Fitting a nanobody to a Bacillota toxin

How does a binder cover a patch of oily side chains while accommodating the charged and polar groups around it? The target here, a toxin from Bacillota, poses that problem at a site where a helix lies beside strands, mixing leucines and aromatic rings with lysine, glutamate and asparagine. All the structures and binding effects described here are computed rather than measured.

Target sequence: MPTTEEIEKYLELVRLFIVEDKVDFIKGSDEKYTLGKLGISITDAFEMVKDLDVKNYYRGPSPDHRYPSQQVWEFGIPEIFEDEIPPHRDLYVKLTFRNTRGDLLMMSFHKARDLITYPYK

Starting nanobody: QVQLVESGGRLVQTGGSLRLSCAASGDLSSIDLMGWFRQAPGKEREFVAAIADFIGFTYYADSVAGRFTISRDNAKNTVALQMNSLKPEDTAIYYCAAGPIRRGRVINVYWGQGTQVTVSS

Computed backbone of the complex, before any changes:
């Protein structure tokens, strides 16, 4: 499990890539639904990701199942979906830096399907 | 207070290979990102490659992708740029750069003195 310092270093790199607009967003059905439900744009979603900190850390780094050379990091934002019941109220965010594209990909941005735990809350 | 010293620049023929090295010393704990930039006479300095070793992430300018490989040797505190299939347009002064990332920006970027690479036709 990464230290708080390692998570902060990761998040600073995430912020750098968002500021430089070196990002991409996966256009899955859950992600499109989430943007519509929250009434936000993809740019707004990345602004929410810029505000992540150590307390939002859930788990990772873990190898991506499709591209094992890429590592995924998982975060949660509590109580985003007020009309849901626990554990589905939290927003699940999954990120990876893609070596092949040289960018930051938001792989997941949707309501939690399982309980998100926050080791450093 | 980081010092960067490049080496390995020389004259090579088109299609040749060259390996640049950058030795880093000083307070290396403050460095989140290391990389290479280049500047041809009368042109702006341009990004070549970068490495965020702590997450195994490398990325490249489109003009060099597939031909250049950046790597880091933590035991020697060096960053290397392996340049293959060199073209005359790769002729430039190559600069090693490093810095911390704070608030989504590279802060206190350190630069080496540069090493000349000349690719003859």
């Amino acid at each position: 499990m990464p230290t708080t310092e390692e998570i902060e270093k990761y998040l600073e790199l995430v912020r750098l890539f968002i500021v430089e607009d070196k990002v991409d967003f996966i256009k899955g059905s859950d992600e499109k639904y989430t943007l519509g439900k929250l009434g936000i744009s993809i740019t707004d979603a990345f602004e929410m990701v810029k505000d992540l900190d150590v307390k939002n850390y859930y788990r990772g780094p873990s190898p991506d199942h499709r591209y094992p050379s890429q590592q995924v990091w998982e975060f949660g934002i509590p109580e985003i979906f007020e009309d849901e019941i626990p554990p589905h109220r939290d927003l699940y965010v999954k990120l990876t830096f893609r070596n092949t594209r040289g960018d930051l990909l938001m792989m997941s941005f949707h309501k939690a399907r399982d309980l998100i735990t926050y080791p450093y809350k | 207070q980081v010092q960067l010293v490049e080496s390995g620049g020389r004259l090579v023929q088109t299609g040749g290979s060259l390996r640049l090295s950058c030795a880093a010393s000083g307070d290396l704990s403050s460095i989140d990102l290391m990389g290479w930039f280049r500047q041809a006479p009368g042109k702006e300095r341009e990004f070549v490659a970068a490495i965020a070793d702590f997450i195994g992430f490398t990325y490249y300018a489109d003009s060099v992708a597939g031909r250049f490989t950046i790597s880091r040797d933590n035991a020697k505190n060096t960053v290397a740029l392996q340049m293959n299939s060199l073209k005359p347009e790769d002729t430039a002064i190559y600069y090693c750069a490093a810095g911390p990332i704070r608030r989504g920006r590279v802060i206190n970027v350190y630069w080496g003195q540069g090493t000349q690479v000349t690719v003859s036709s």

Numbering is sequential along each chain, not by an antibody scheme. At the start, Asp32 in the binder's CDR1 loop forms a salt bridge with target Lys9. In CDR2, Phe54, Ile55, Phe57 and Tyr59 cover a patch that includes target Tyr10, Leu13, Phe17 and Phe97, while CDR3 lies against target Glu12 and Leu16. Each round mutates the running best and is compared with it.

1. Problem: Could phenylalanine in place of binder Ile55 weaken the interaction with the target? Solution: Yes, it is predicted to weaken it greatly. Ile55, in CDR2, rests against target Tyr10, Leu13 and Phe97, whereas the mutant cannot be placed on the target with confidence. Both side chains are hydrophobic, so the ring's size or shape is the likely trouble. Ile55 stays.

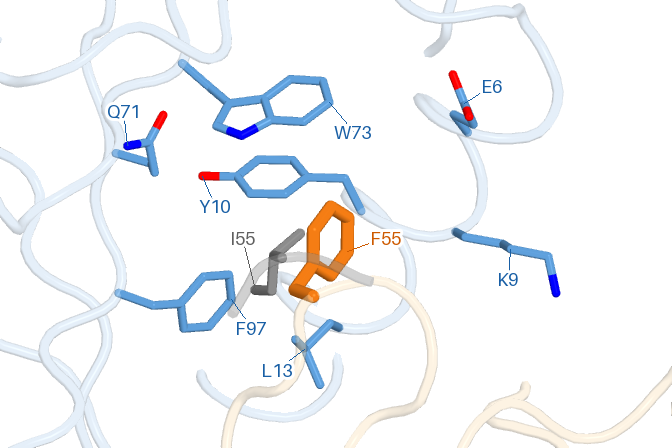
Phenylalanine in place of binder Ile55 near target Tyr10, Leu13, Trp73 and Phe97, with the old side chain gray, the new one orange and target residues blue. Each close-up shows one of several predicted models, with close polar atoms joined by dashes; the text counts only contacts that most of the models share.

2. Problem: Should I expect serine in place of binder Thr58 to boost binding? Solution: Yes, a boost is predicted. This CDR2 position makes a backbone hydrogen bond to target Asn99 with either residue. Serine keeps threonine's hydroxyl and drops its methyl group, but the contacts do not reveal why that helps. Ser58 enters the running best.

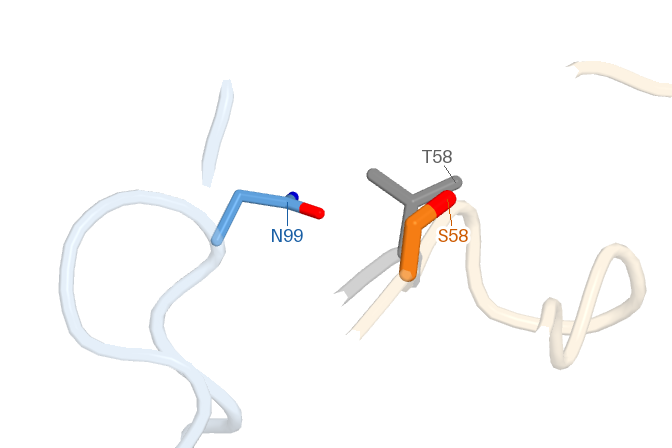
Serine in place of binder Thr58, beside target Asn99.

3. Problem: Is binding impaired by serine in place of binder Asp32, threonine in place of Ser58 and glycine in place of Arg103? Solution: No, predicted binding is about the same. Ser32 gives up the salt bridge and only grazes target Lys9, which gains a backbone hydrogen bond with binder Ile31. Thr58 adds a second hydrogen bond to target Asn99, and Gly103 in CDR3 keeps the backbone bond to target Glu12. The effects may be small or may cancel. None of the mutations is kept.

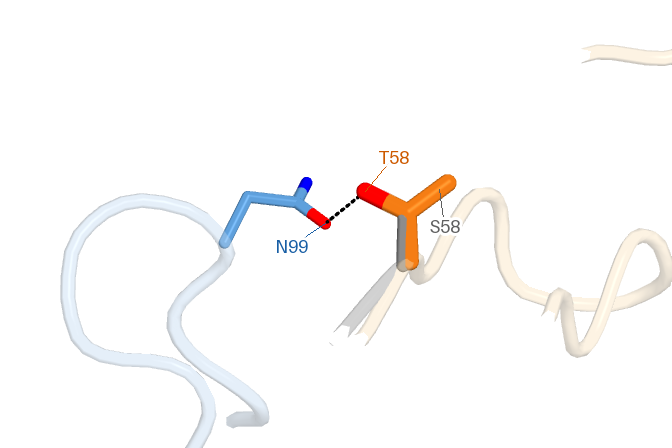
Threonine in place of binder Ser58, beside target Asn99.

4. Problem: In your opinion, does leucine in place of binder Gly104 push affinity up or down? Solution: Down, and far down, in the prediction. Leu104 in CDR3 reaches target Leu16, Phe17 and Glu20, but binder positions 103 and 104 both lose their backbone hydrogen bonds to target Glu12. Binder Arg105 also ends up near target Lys22, another positive charge. The added bulk seems to displace the loop at a cost the new packing cannot repay. Gly104 stays.

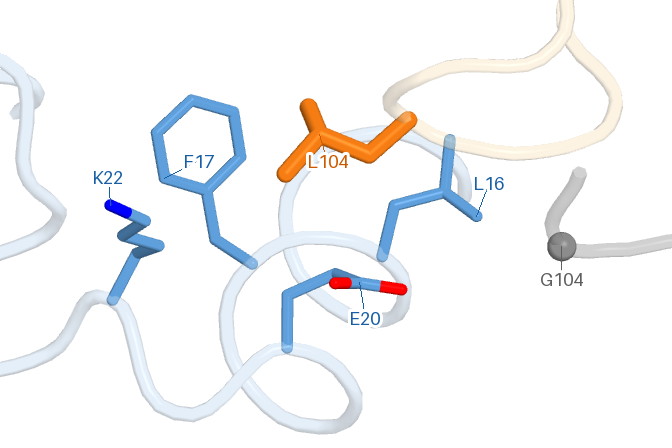
Leucine in place of binder Gly104 near target Leu16, Phe17, Glu20 and Lys22, with the old binder laid onto the new pose.

5. Problem: Which bin fits threonine in place of binder Asp32: stronger binder, weaker binder or no change? Solution: Stronger binder, as modelled. The salt bridge to target Lys9 disappears, and Thr32 hardly meets that residue. Its CDR1 neighbours engage instead: Ile31 makes a backbone hydrogen bond to target Lys9, and Leu33 settles against target Leu13. Exposed salt bridges are often worth little, and these gains apparently outweigh both that loss and the loss of binder Gly104's backbone bond to target Glu12. Thr32 joins Ser58 in the running best.

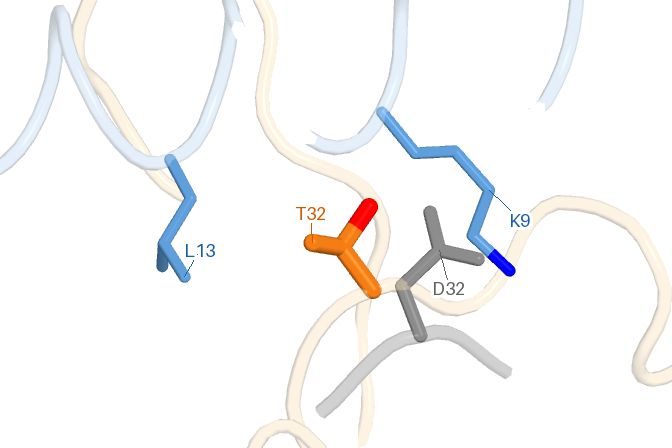
Threonine in place of binder Asp32, near target Lys9 and Leu13.

6. Problem: Do aspartate in place of binder Thr32, threonine in place of Ser58 and threonine in place of Arg105 affect binding? Solution: They seem to: predicted binding weakens sharply. The salt bridge to target Lys9 returns, while binder Ile31 loses its bond to that lysine and binder Leu33 leaves target Leu13. Thr58 adds a hydrogen bond to target Asn99, and Thr105 in CDR3 loses arginine's faint contact with target Leu16. Undoing two helpful mutations probably contributes, but the share due to Thr105 is unknown. All three are discarded.

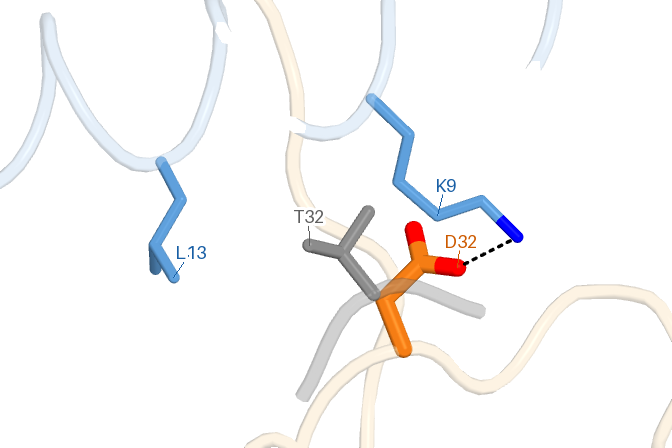
Aspartate in place of binder Thr32, near target Lys9 and Leu13.

7. Problem: Could leucine in place of binder Ile55, alanine in place of Ser58 and leucine in place of Gly104 weaken the interaction? Solution: Yes, a large loss is expected. In the running best, Ile55 nestles among target Tyr10, Leu13, Trp73 and Phe97, Ser58 bonds to target Asn99, and Gly104 skims the target helix. The mutant has no reliable binding position to compare. Leu104 does harm alone in round 4, so the other two mutations cannot be judged here. The running best stands.

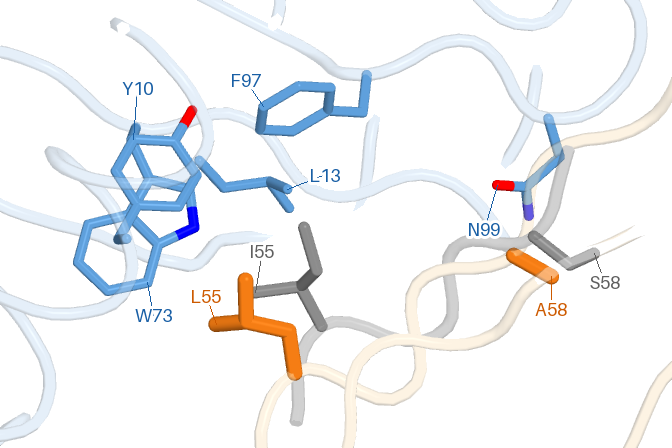
Leucine in place of binder Ile55 and alanine in place of Ser58, near target Tyr10, Leu13, Trp73, Phe97 and Asn99.

8. Problem: Should I expect leucine in place of binder Arg103 to boost binding? Solution: No, expect a steep decline. The backbone hydrogen bond to target Glu12 survives, so the contacts do not explain the result. Possibly an oily side chain is poorly suited to this spot beside a charged residue. The mutation is dropped.

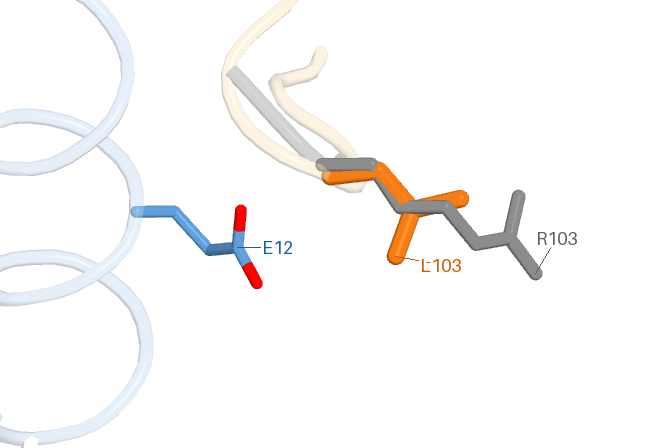
Leucine in place of binder Arg103, beside target Glu12.

9. Problem: Is binding impaired by aspartate in place of binder Gly56, histidine in place of Phe57 and serine in place of Arg105? Solution: Yes, it is predicted to be severely impaired. Beforehand, Gly56 makes a backbone hydrogen bond to target Asn99, Phe57 spreads over target Phe17, Phe97, Arg98, Asn99 and Gly102, and Arg105 brushes target Leu16. Afterwards, no trustworthy arrangement of the complex emerges. Adding a charge and a smaller, more polar ring plausibly disrupts CDR2 packing, though no single mutation can be blamed. None is kept.

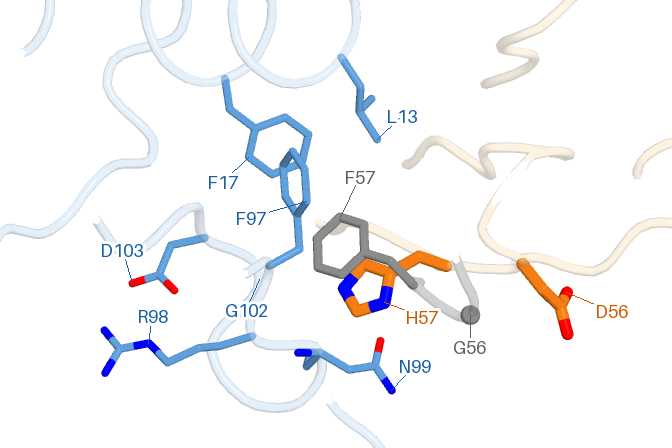
Aspartate in place of binder Gly56 and histidine in place of Phe57, near target Phe17, Phe97, Arg98, Asn99 and Gly102.

10. Problem: Would you say methionine in place of binder Arg105 pushes affinity up or down? Solution: Neither direction, the prediction suggests. Both side chains only brush target Leu16, and the positive charge appears dispensable. Binder Thr32 gains packing against target Lys9, as does binder Phe54 against target Leu13, without a clear benefit. The running best retains Arg105.

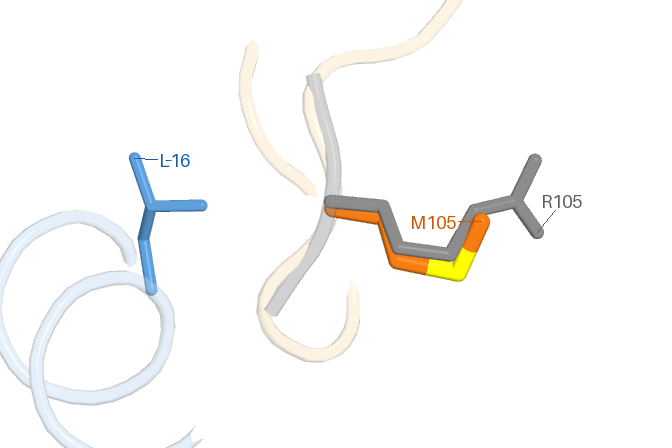
Methionine in place of binder Arg105, beside target Leu16.

11. Problem: With threonine in place of binder Ser58, aspartate in place of Pro100 and aspartate in place of Val109, is the binder stronger, weaker or unchanged? Solution: Much weaker, as computed. Position 58 keeps its backbone bond to target Asn99, and CDR3 positions 100 and 109 have no lasting target contact before or after. Yet the backbone bonds from binder Ile31 to target Lys9 and from binder Arg103 to target Glu12 vanish, although binder Thr32 gains packing on that lysine. The aspartates may reshape CDR3, but their effect is not separated from that of Thr58. All are discarded.

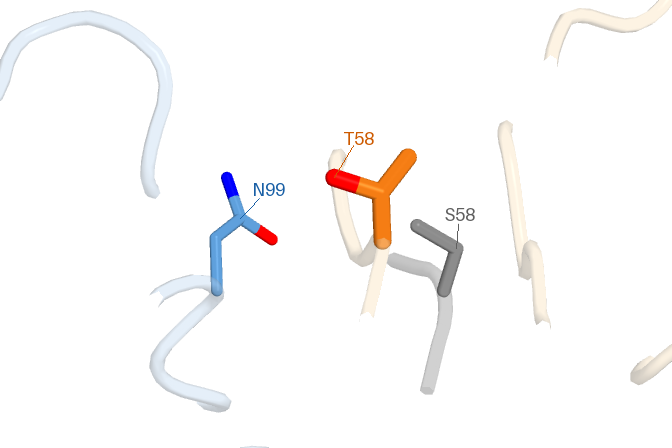
Threonine in place of binder Ser58, shown with target Asn99.

12. Problem: Does arginine in place of binder Ile101 affect how the nanobody binds? Solution: It seems to: modelled binding weakens greatly. Ile101 in CDR3 lies against target Glu12, Leu13 and Leu16, whereas Arg101 finds no stable contact. Target Glu12 gains a salt bridge with binder Arg102 but loses its backbone bond with binder Arg103. A long, charged side chain is presumably a poor cover for two leucines. Ile101 stays.

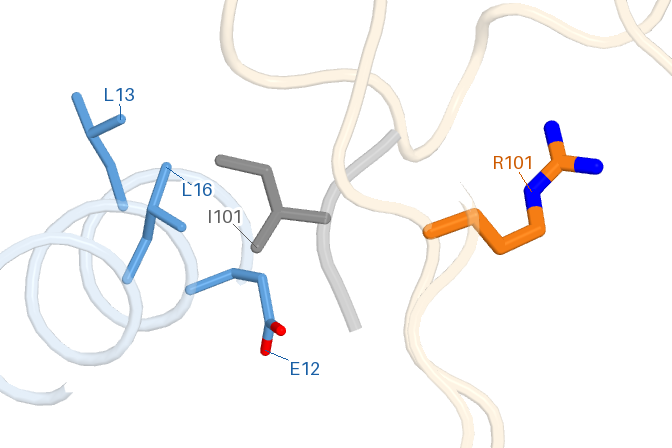
Arginine in place of binder Ile101, near target Glu12, Leu13 and Leu16.

13. Problem: Could phenylalanine in place of binder Leu33 weaken the interaction? Solution: Yes, it is expected to weaken it a great deal. Leu33 in CDR1 presses on target Leu13, but the larger ring makes no consistent contact with the target. As in round 1, shape seems to matter more than extra hydrophobic surface. Leu33 stays.

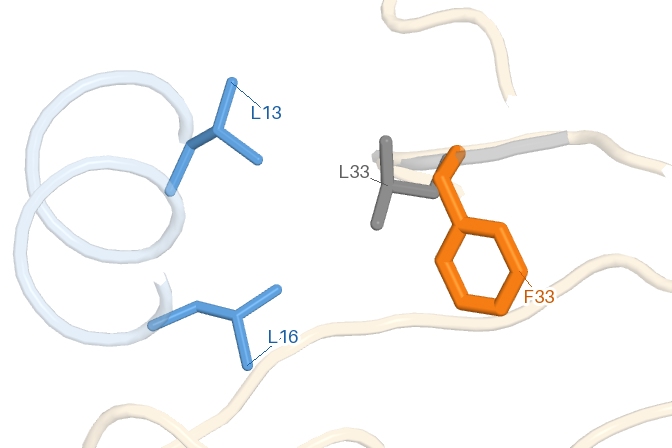
Phenylalanine in place of binder Leu33, near target Leu13 and Leu16.

14. Problem: Should I expect methionine in place of binder Gly104 to boost binding? Solution: No, expect a large decline. Gly104 lightly touches target Glu12, Arg15, Leu16 and Val19, while methionine packs against target Arg15, Val19 and Lys50. Added packing again fails to help, which suggests that the loop depends on glycine's small size or backbone freedom. Gly104 stays.

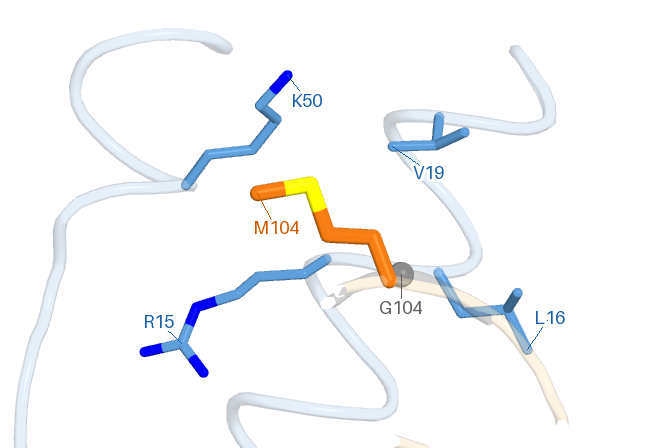
Methionine in place of binder Gly104, near target Arg15, Leu16, Val19 and Lys50.

15. Problem: Is binding impaired by glycine in place of binder Arg103, lysine in place of Arg105 and valine in place of Ile107? Solution: Not at all; it is predicted to be enhanced. These CDR3 positions behave as before: 103 makes its backbone bond to target Glu12, 105 grazes target Leu16, and 107 has no persistent contact. The contacts therefore leave the gain unexplained, and the credit belongs to the set. All three enter the running best.

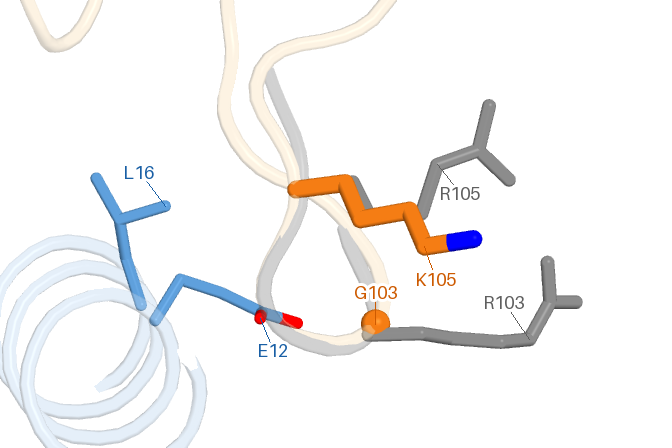
Glycine in place of binder Arg103 and lysine in place of Arg105, near target Glu12 and Leu16.

16. Problem: In this revised loop, does leucine in place of binder Gly104 push affinity up or down? Solution: Down, by a wide predicted margin. Where glycine lies close to the helix, leucine holds no steady contact. The backbone bonds from binder Gly103 to target Glu12 and from binder Ile31 to target Lys9 are both lost. A glycine next door apparently cannot stand in for Gly104, which is kept.

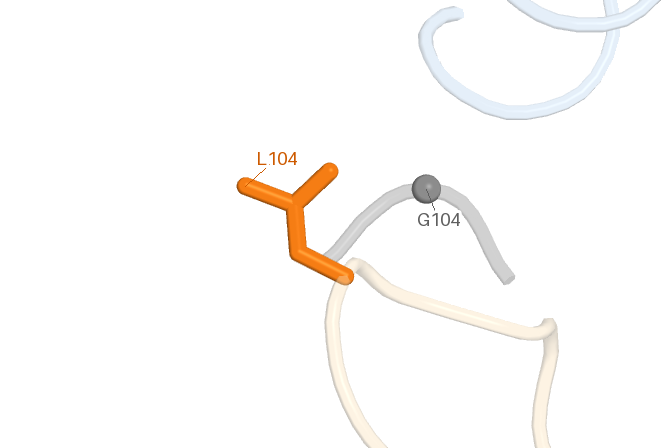
Leucine in place of binder Gly104, with the old binder laid onto the new pose.

The best design overall comes from round 15 and carries Thr32, Ser58, Gly103, Lys105 and Val107. It is predicted to bind far better than the starting nanobody, and its interface is modelled with confidence.

Final nanobody: QVQLVESGGRLVQTGGSLRLSCAASGDLSSITLMGWFRQAPGKEREFVAAIADFIGFSYYADSVAGRFTISRDNAKNTVALQMNSLKPEDTAIYYCAAGPIRGGKVVNVYWGQGTQVTVSS

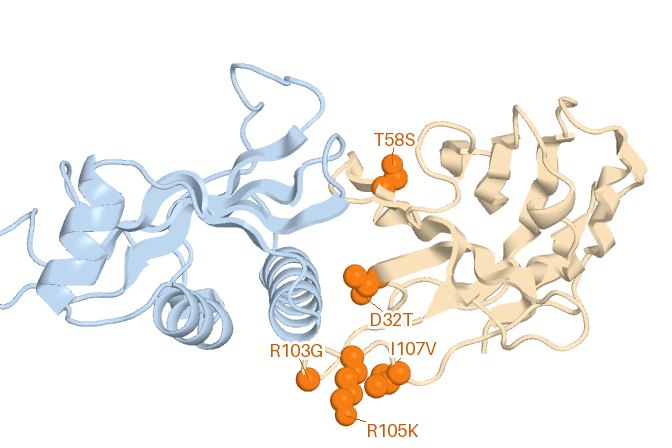
The whole final complex, with the target pale blue, the binder pale orange and the side chains that differ from the start as orange spheres.

What does this target want from a binder? The predictions favor a closely fitted hydrophobic centre, with the aliphatic side chains of binder Leu33, Ile55 and Ile101 converging on target Leu13. Binder aromatics flank it: Phe54 on target Lys9 and Tyr10, and Phe57 and Tyr59 on target Phe17, though none of these rings is tested alone. Backbone hydrogen bonds secure the edges, from binder Ile31 to target Lys9, binder Gly56 and Ser58 to target Asn99, and binder Gly103 to target Glu12.

Near those bonds, the predictions favor small binder residues: threonine over aspartate at 32, serine over threonine at 58, and glycine at 104. Glycine at 103 does well in combination with Lys105 and Val107, and position 105 also accepts arginine or methionine. The predictions argue against phenylalanine at 33 or 55, arginine at 101, leucine at 103 and bulk at 104, and against gaining a salt bridge or extra packing at the expense of the hydrophobic centre or the backbone bonds around it.